The target was YlqD, a protein from the Bacillaceae, and the sequence used may represent just one domain of it. Its binding site lay along helical stretches and an intervening loop, where a few nonpolar side chains sat among many charged ones.

Target sequence: MKLIKKVPIKVVVTEDSKEKIRQNFTNHKLRLEQECQQLQFEMRKLKNKNANVRSDMETRFNQEIKNRQEKMKLLDFKIEQLDELKMGSEIVEKEVEALVEVEVGSDWHHLMKEQAIVIKDDKVIRIDE

The starting design was a 63-residue minibinder: SVREALLAAEVAQLQAMLDSLLEAYENSGGAIDEKTIQETYFELLLAFFEVQEELLEEIEANQ

A model of the two together, with the target as the first chain:
Amino acid sequence: MKLIKKVPIKVVVTEDSKEKIRQNFTNHKLRLEQECQQLQFEMRKLKNKNANVRSDMETRFNQEIKNRQEKMKLLDFKIEQLDELKMGSEIVEKEVEALVEVEVGSDWHHLMKEQAIVIKDDKVIRIDE
Amino acid sequence: SVREALLAAEVAQLQAMLDSLLEAYENSGGAIDEKTIQETYFELLLAFFEVQEELLEEIEANQ
């Protein structure tokens, strides 16, 4: 019987990886800002074409703007935390899924031990088992 | 990639649906229910943002 186990991918902090991560956060923030501007524009367009735009609809548009603004604040915080990171430290970038074989007699503690894959400069440098 | 092409087609379809919906409303002379139009337009716009984000993520992953 096979189970799916989540395995974190850790990245070693270098000047190059830090710059790439910062750029990804910055690009994501710009996309969120563009979506906020489009939501505002589309609300104005609806108001101009429909004198009776409902207040519940305006609330929904504003909630979506607020949700994106909160995500932008989280990205700002992540960028600040990135600047505080020590060179050579490890951060979790994402998780991947692995298949693990389970049979009668399997060592449950060994099967459930946390694993990780550590990457530095796009190369696997360590596999924690 | 095939996934990138499928996402781009979906973005284009959603954009066309957004444009068509507002045009149909304008041309109806008030025959279409405003609540239904506003709700449909809002939901399509949210779907458009979601698929557009997926497309941009796919493009970045393929670079």

Nothing was tested at the bench, so all structures and changes in binding described here are a model's predictions.

At the start, the binder's second helix supplied most of the interface, running from Lys35 beside target Arg54 to Glu60 beside target Arg31. The first helix added Leu22, Tyr25 and Glu26, which met target Lys45, Asn50 and Lys49 respectively.

The first design changed binder phenylalanine 42 to aspartate and leucine 56 to glutamate, and it came out far behind the start in the prediction. On the second helix, Phe42 had rested against target Met57, Arg60, Phe61 and Glu64, and Leu56 against target Arg31. The variant could not be placed reliably on the target. A short carboxylate was probably a poor substitute for a ring among methionine, phenylalanine and glutamate neighbors, but either replacement could have contributed.

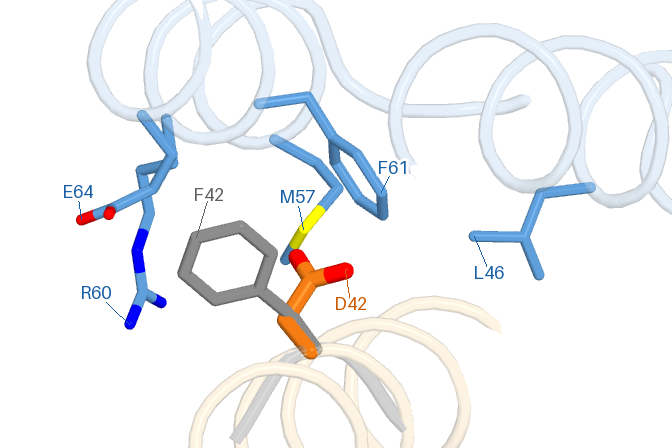
Phenylalanine 42 to aspartate is laid onto the earlier design's pose, with the old side chain gray, the new one orange, and target Leu46, Met57, Arg60, Phe61 and Glu64 blue. The close-ups each come from a single predicted structure, whose polar contacts are dashed; only those that persist from model to model count as bonds in the text.

Changing binder leucine 22 to aspartate and phenylalanine 42 to asparagine gave a much poorer predicted binder than the start. Leu22 had lain against target Lys45. Aspartate might in principle pair with that lysine, but no dependable arrangement of the complex emerged. Both replacements exchanged nonpolar surface for small polar groups that are costly to remove from water, a plausible cause that could not be assigned to either alone.

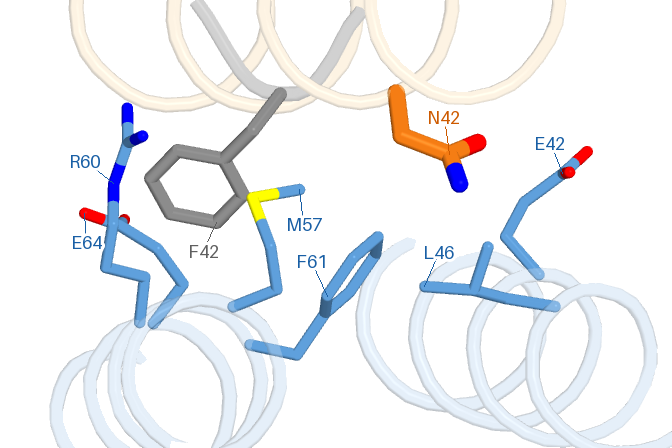
Phenylalanine 42 to asparagine is shown with target Glu42, Leu46, Met57, Arg60, Phe61 and Glu64.

With binder glutamine 13 changed to arginine and glutamate 43 to aspartate, the design was about level with the start by the score. Position 13, on the first helix, made no lasting target contact in either form. Asp43 kept the salt bridge that Glu43 had made with target Arg60, suggesting that a shorter acid could still reach. Binder Gln38 lost its packing against target Val53, and neither replacement was kept.

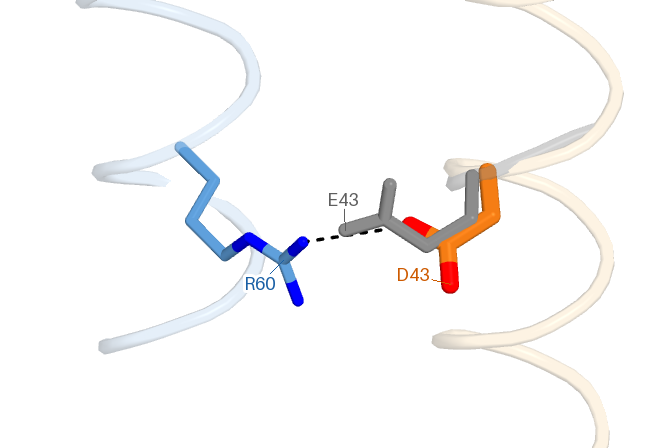
Glutamate 43 to aspartate is shown beside target Arg60.

Replacing one binder residue, phenylalanine 49 to tyrosine, was expected to reduce affinity relative to the start. Phe49, on the second helix, had nestled against target Glu35, Gln38 and Leu39, whereas the variant's position on the target was uncertain. Tyrosine differs only by a hydroxyl, so the spot may have lacked the room or the hydrogen-bond partner that this group needs.

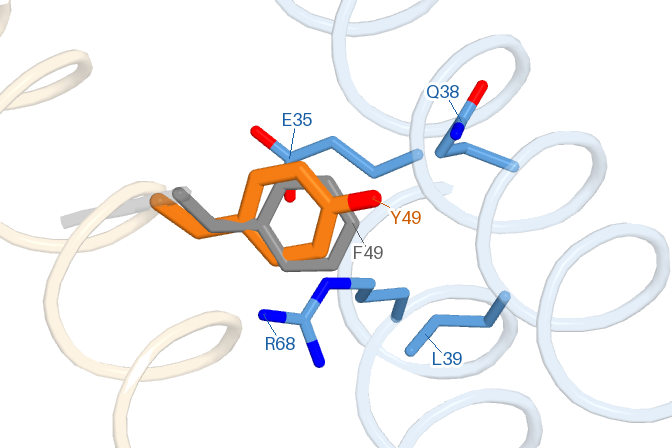
Phenylalanine 49 to tyrosine is shown among target Glu35, Gln38, Leu39 and Arg68.

The next design, binder glutamate 39 to arginine with leucine 45 to phenylalanine, was far inferior to the start by the score. Glu39 had touched target Met57, and Leu45, midway along the second helix, had fitted against target Glu42 and Phe61. There was no trustworthy pose from which to read new contacts. The larger ring may have crowded the interface, or the arginine may have been repelled by the site's basic residues.

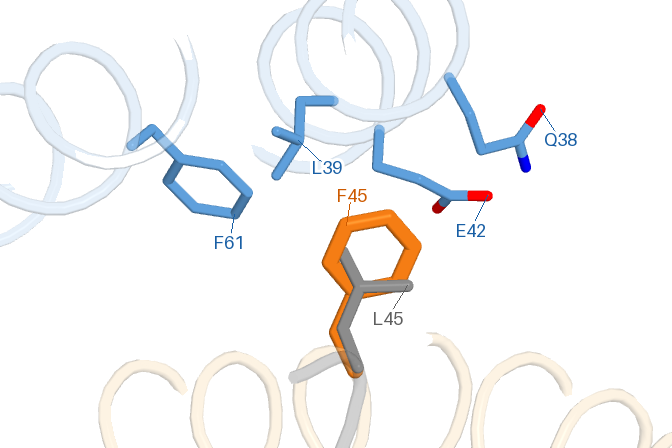
Leucine 45 to phenylalanine is shown with target Gln38, Leu39, Glu42 and Phe61.

Binder tyrosine 41 to histidine, together with leucine 45 to histidine, came out far behind the start in the prediction. Tyr41 had both leaned on and hydrogen bonded to target Glu42, which Leu45 also contacted from one helical turn away. The model found no convincing placement for the variant. Histidine is shorter than tyrosine and more polar than leucine, so the pair probably gave up both reach and nonpolar packing.

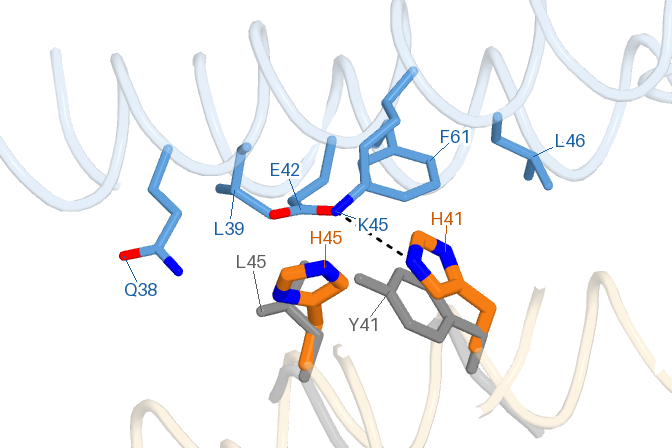
Leucine 45 to histidine and tyrosine 41 to histidine are shown with target Gln38, Leu39, Glu42, Lys45, Leu46 and Phe61.

Changing binder leucine 18 to methionine produced a better predicted binder than the start. Leu18, on the first helix, had made no consistent target contact, while Met18 just grazed target Glu42. Binder Tyr41 gained a hydrogen bond to target Lys45, and binder Gln38 lost contact with target Val53. The flexible methionine may have helped its neighbors settle, since its own faint contact explained little. This became the best design so far.

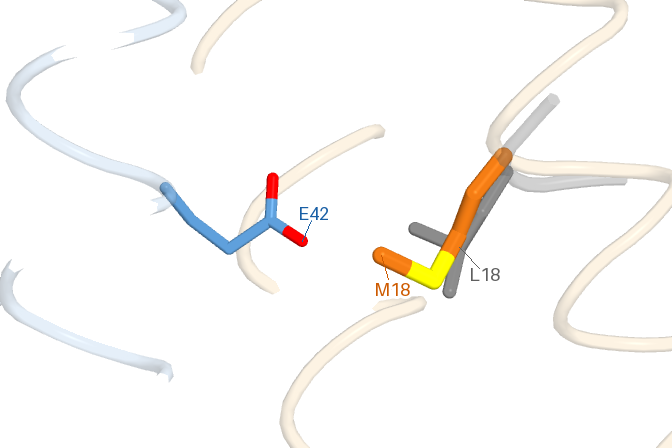
Leucine 18 to methionine is shown near target Glu42.

On that Met18 background, binder phenylalanine 42 to valine and leucine 46 to arginine were expected to reduce affinity sharply. Both original side chains had contacted target Glu64, with Phe42 also covering target Met57, Arg60 and Phe61. No reliable complex was predicted. Valine, although nonpolar, was probably too short to stand in for the ring and is less favorable in a helix, but the arginine may have shared the blame.

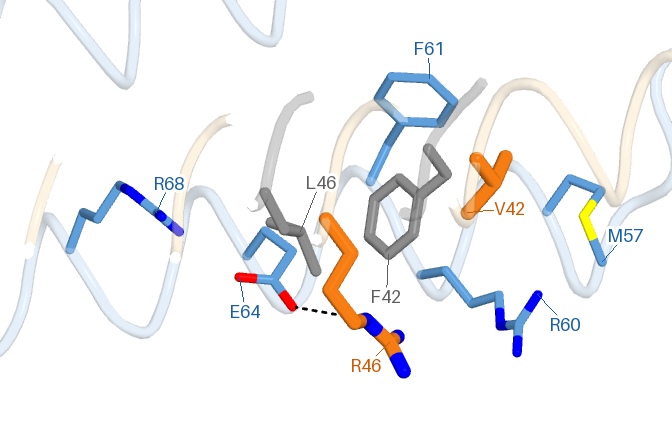
Phenylalanine 42 to valine and leucine 46 to arginine are shown with target Met57, Arg60, Phe61, Glu64 and Arg68.

Binder glutamate 26 to tryptophan, paired with tyrosine 41 to glutamine, roughly tied with the best design so far in the prediction. Trp26 still lay against target Lys49 but could not form the salt bridge. Gln41 kept the hydrogen bond to target Glu42 while giving up the bond to Lys45 and the packing against Glu42 and Leu46. Elsewhere, binder Leu22 and Tyr25 parted from target Lys49 and Asn50, while binder Leu45 and Phe49 reached target Leu39 and Arg68. Gains and losses may have cancelled, and the pair was not retained.

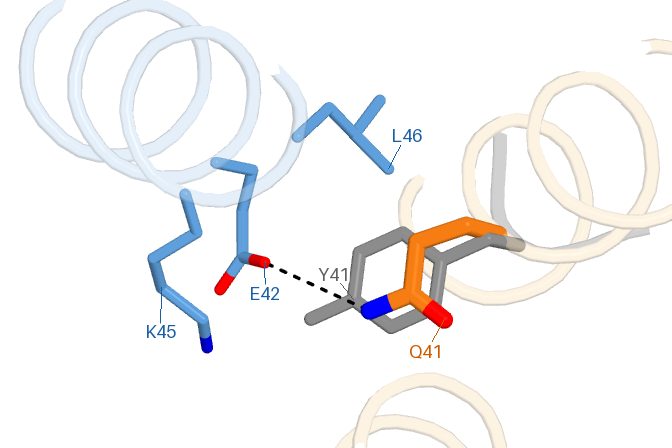
Tyrosine 41 to glutamine is shown with target Glu42, Lys45 and Leu46.

A design combining binder phenylalanine 42 to aspartate with phenylalanine 48 to leucine was far inferior by the score to the best design so far. Phe48 had only brushed target Gln38, whereas Phe42 had covered the patch around target Met57 and Phe61. The variant's binding mode was unresolved. Aspartate 42 seemed the likelier cause, given that difference in contact and the earlier design carrying it, though it was not tested alone.

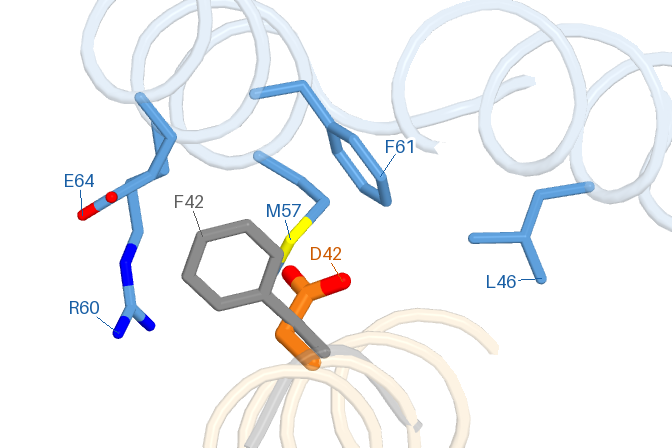
Phenylalanine 42 to aspartate is laid onto the earlier design's pose, with target Leu46, Met57, Arg60, Phe61 and Glu64.

Changing binder phenylalanine 48 to lysine and leucine 56 to alanine put the design ahead of the best design so far in the prediction. Lys48 still only skimmed target Gln38, and Ala56 still met target Arg31. Binder Glu34 picked up a contact with target Ala51, while binder Tyr25 lost its hold on target Asn50. These contacts did not explain the gain. Lysine may have suited an edge position better, and alanine favors helices, but their effects were not separated. Both were carried forward with Met18.

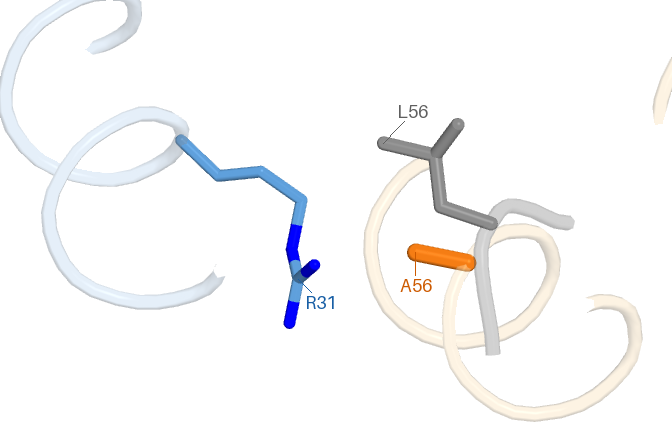
Leucine 56 to alanine is shown beside target Arg31.

Binder glutamate 43 to histidine left predicted affinity essentially unchanged from the best design so far. The salt bridge to target Arg60 disappeared, and His43 made no persistent contact in its place. Binder Tyr25 regained its hydrogen bond to target Asn50, and binder Glu34 left target Ala51. The bridge appeared dispensable, as ion pairs exposed to water often are. Glu43 stayed.

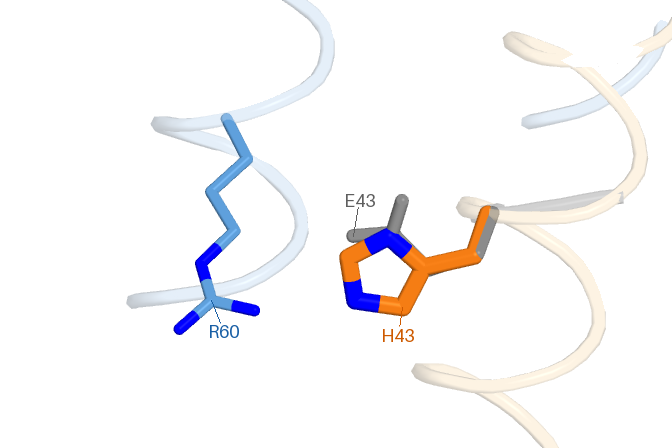
Glutamate 43 to histidine is shown beside target Arg60.

Binder leucine 22 to phenylalanine, with isoleucine 37 to phenylalanine, was superior by the score to the best design so far. Where Leu22 had contacted target Lys45, Phe22 spread across Lys45, Leu46 and Lys49. On the second helix, Ile37 had lacked a stable contact, but Phe37 reached target Leu46. Binder Gln38 also gained packing against target Arg54. The rings plausibly buried more of the target leucine and the lysines' hydrocarbon stems, although neither could be credited alone. Both joined the best design so far.

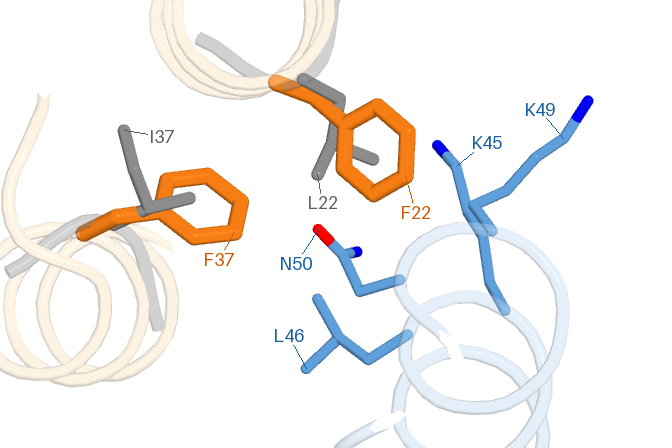
Leucine 22 to phenylalanine and isoleucine 37 to phenylalanine are shown with target Lys45, Leu46, Lys49 and Asn50.

Changing binder tyrosine 25 to histidine made neither a better nor a poorer predicted binder than that design. Tyr25 had rested on target Asn50, whereas His25 lay against target Lys49 and hydrogen bonded to it. Binder Glu34 gained a hydrogen bond to target Asn50 and binder Phe37 reached target Lys49, but binder Phe22 lost target Leu46. This edge seemed to accept alternative arrangements, and Tyr25 was kept.

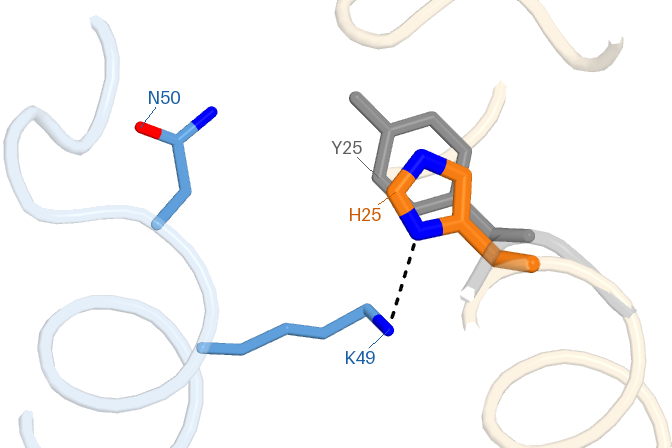
Tyrosine 25 to histidine is shown with target Lys49 and Asn50.

Binder leucine 45 to lysine and phenylalanine 49 to arginine together fell far behind the best design so far in the prediction. Leu45 had lain against target Glu42, and Phe49 against target Glu35, Gln38 and Leu39. Despite those nearby acids, the basic side chains yielded no credible pose. This stretch apparently depended on close nonpolar packing, for which opposite charge was no substitute.

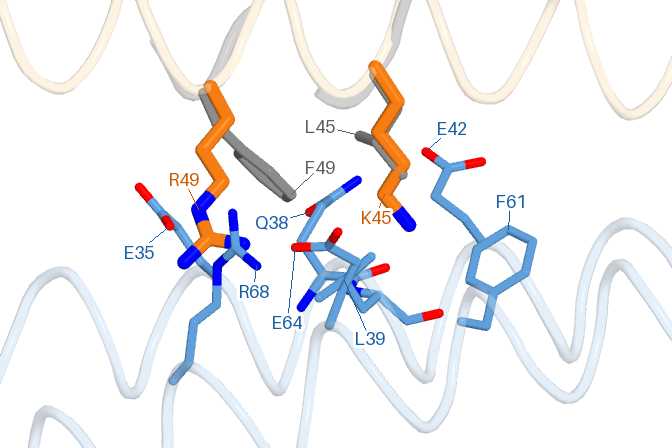
Phenylalanine 49 to arginine and leucine 45 to lysine are laid onto the earlier design's pose, with target residues including Glu35, Gln38, Leu39, Glu42 and Phe61.

Binder phenylalanine 42 to serine, made alone, was expected to reduce affinity compared with the best design so far. Ser42 still touched target Met57 and Phe61 but no longer reached Arg60 or Glu64. Among the shifts nearby, binder Tyr41 traded packing against target Leu46 for a hydrogen bond to Lys45, and binder Leu45 regained target Phe61. These did not make up the loss, which suggested that the ring's broad coverage mattered in its own right.

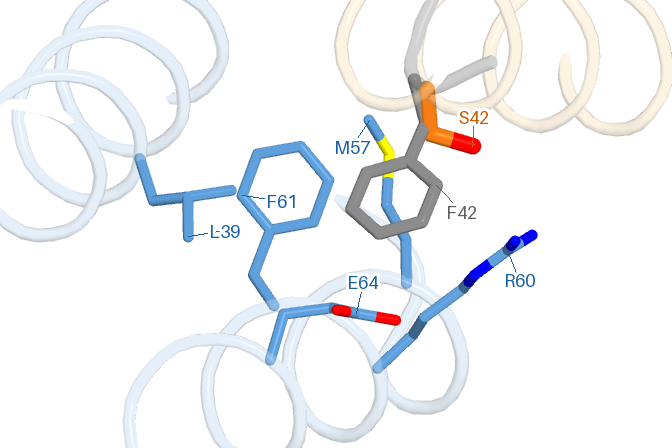
Phenylalanine 42 to serine is shown with target Leu39, Met57, Arg60, Phe61 and Glu64.

The best design overall combined leucine 18 to methionine, leucine 22 to phenylalanine, isoleucine 37 to phenylalanine, phenylalanine 48 to lysine and leucine 56 to alanine. It came out far ahead of the start in the prediction, with a confidently modelled interface.

Final sequence: SVREALLAAEVAQLQAMMDSLFEAYENSGGAIDEKTFQETYFELLLAKFEVQEELAEEIEANQ

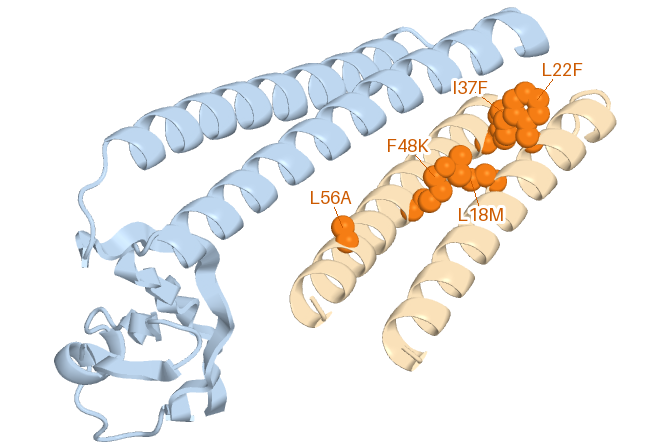
The whole final complex is shown with the target pale blue, the binder pale orange, and side chains that differ from the start as orange spheres.

Against this target, the predictions favored a nonpolar ridge on the binder's second helix: Phe42 over target Met57 and Phe61, Leu45 against target Glu42, and Phe49 against target Glu35, Gln38 and Leu39. Single replacements supported both phenylalanines, while the case for binder Leu45 and Leu46 rested on paired changes. The predictions also favored methionine at binder position 18, aromatic rings at 22 and 37 together around target Leu46, and the combination of lysine at 48 with alanine at 56.

Binder positions 25, 26, 41 and 43 tolerated some change, although the tolerated replacement at 41 preserved its hydrogen bond to target Glu42. The changes to avoid, by these predictions, were smaller side chains at 42, even one added hydroxyl at 49, and probably bulkier or polar residues at 45. Designs that put charge on the ridge all fared poorly in the model, even when an opposite charge lay nearby on the target.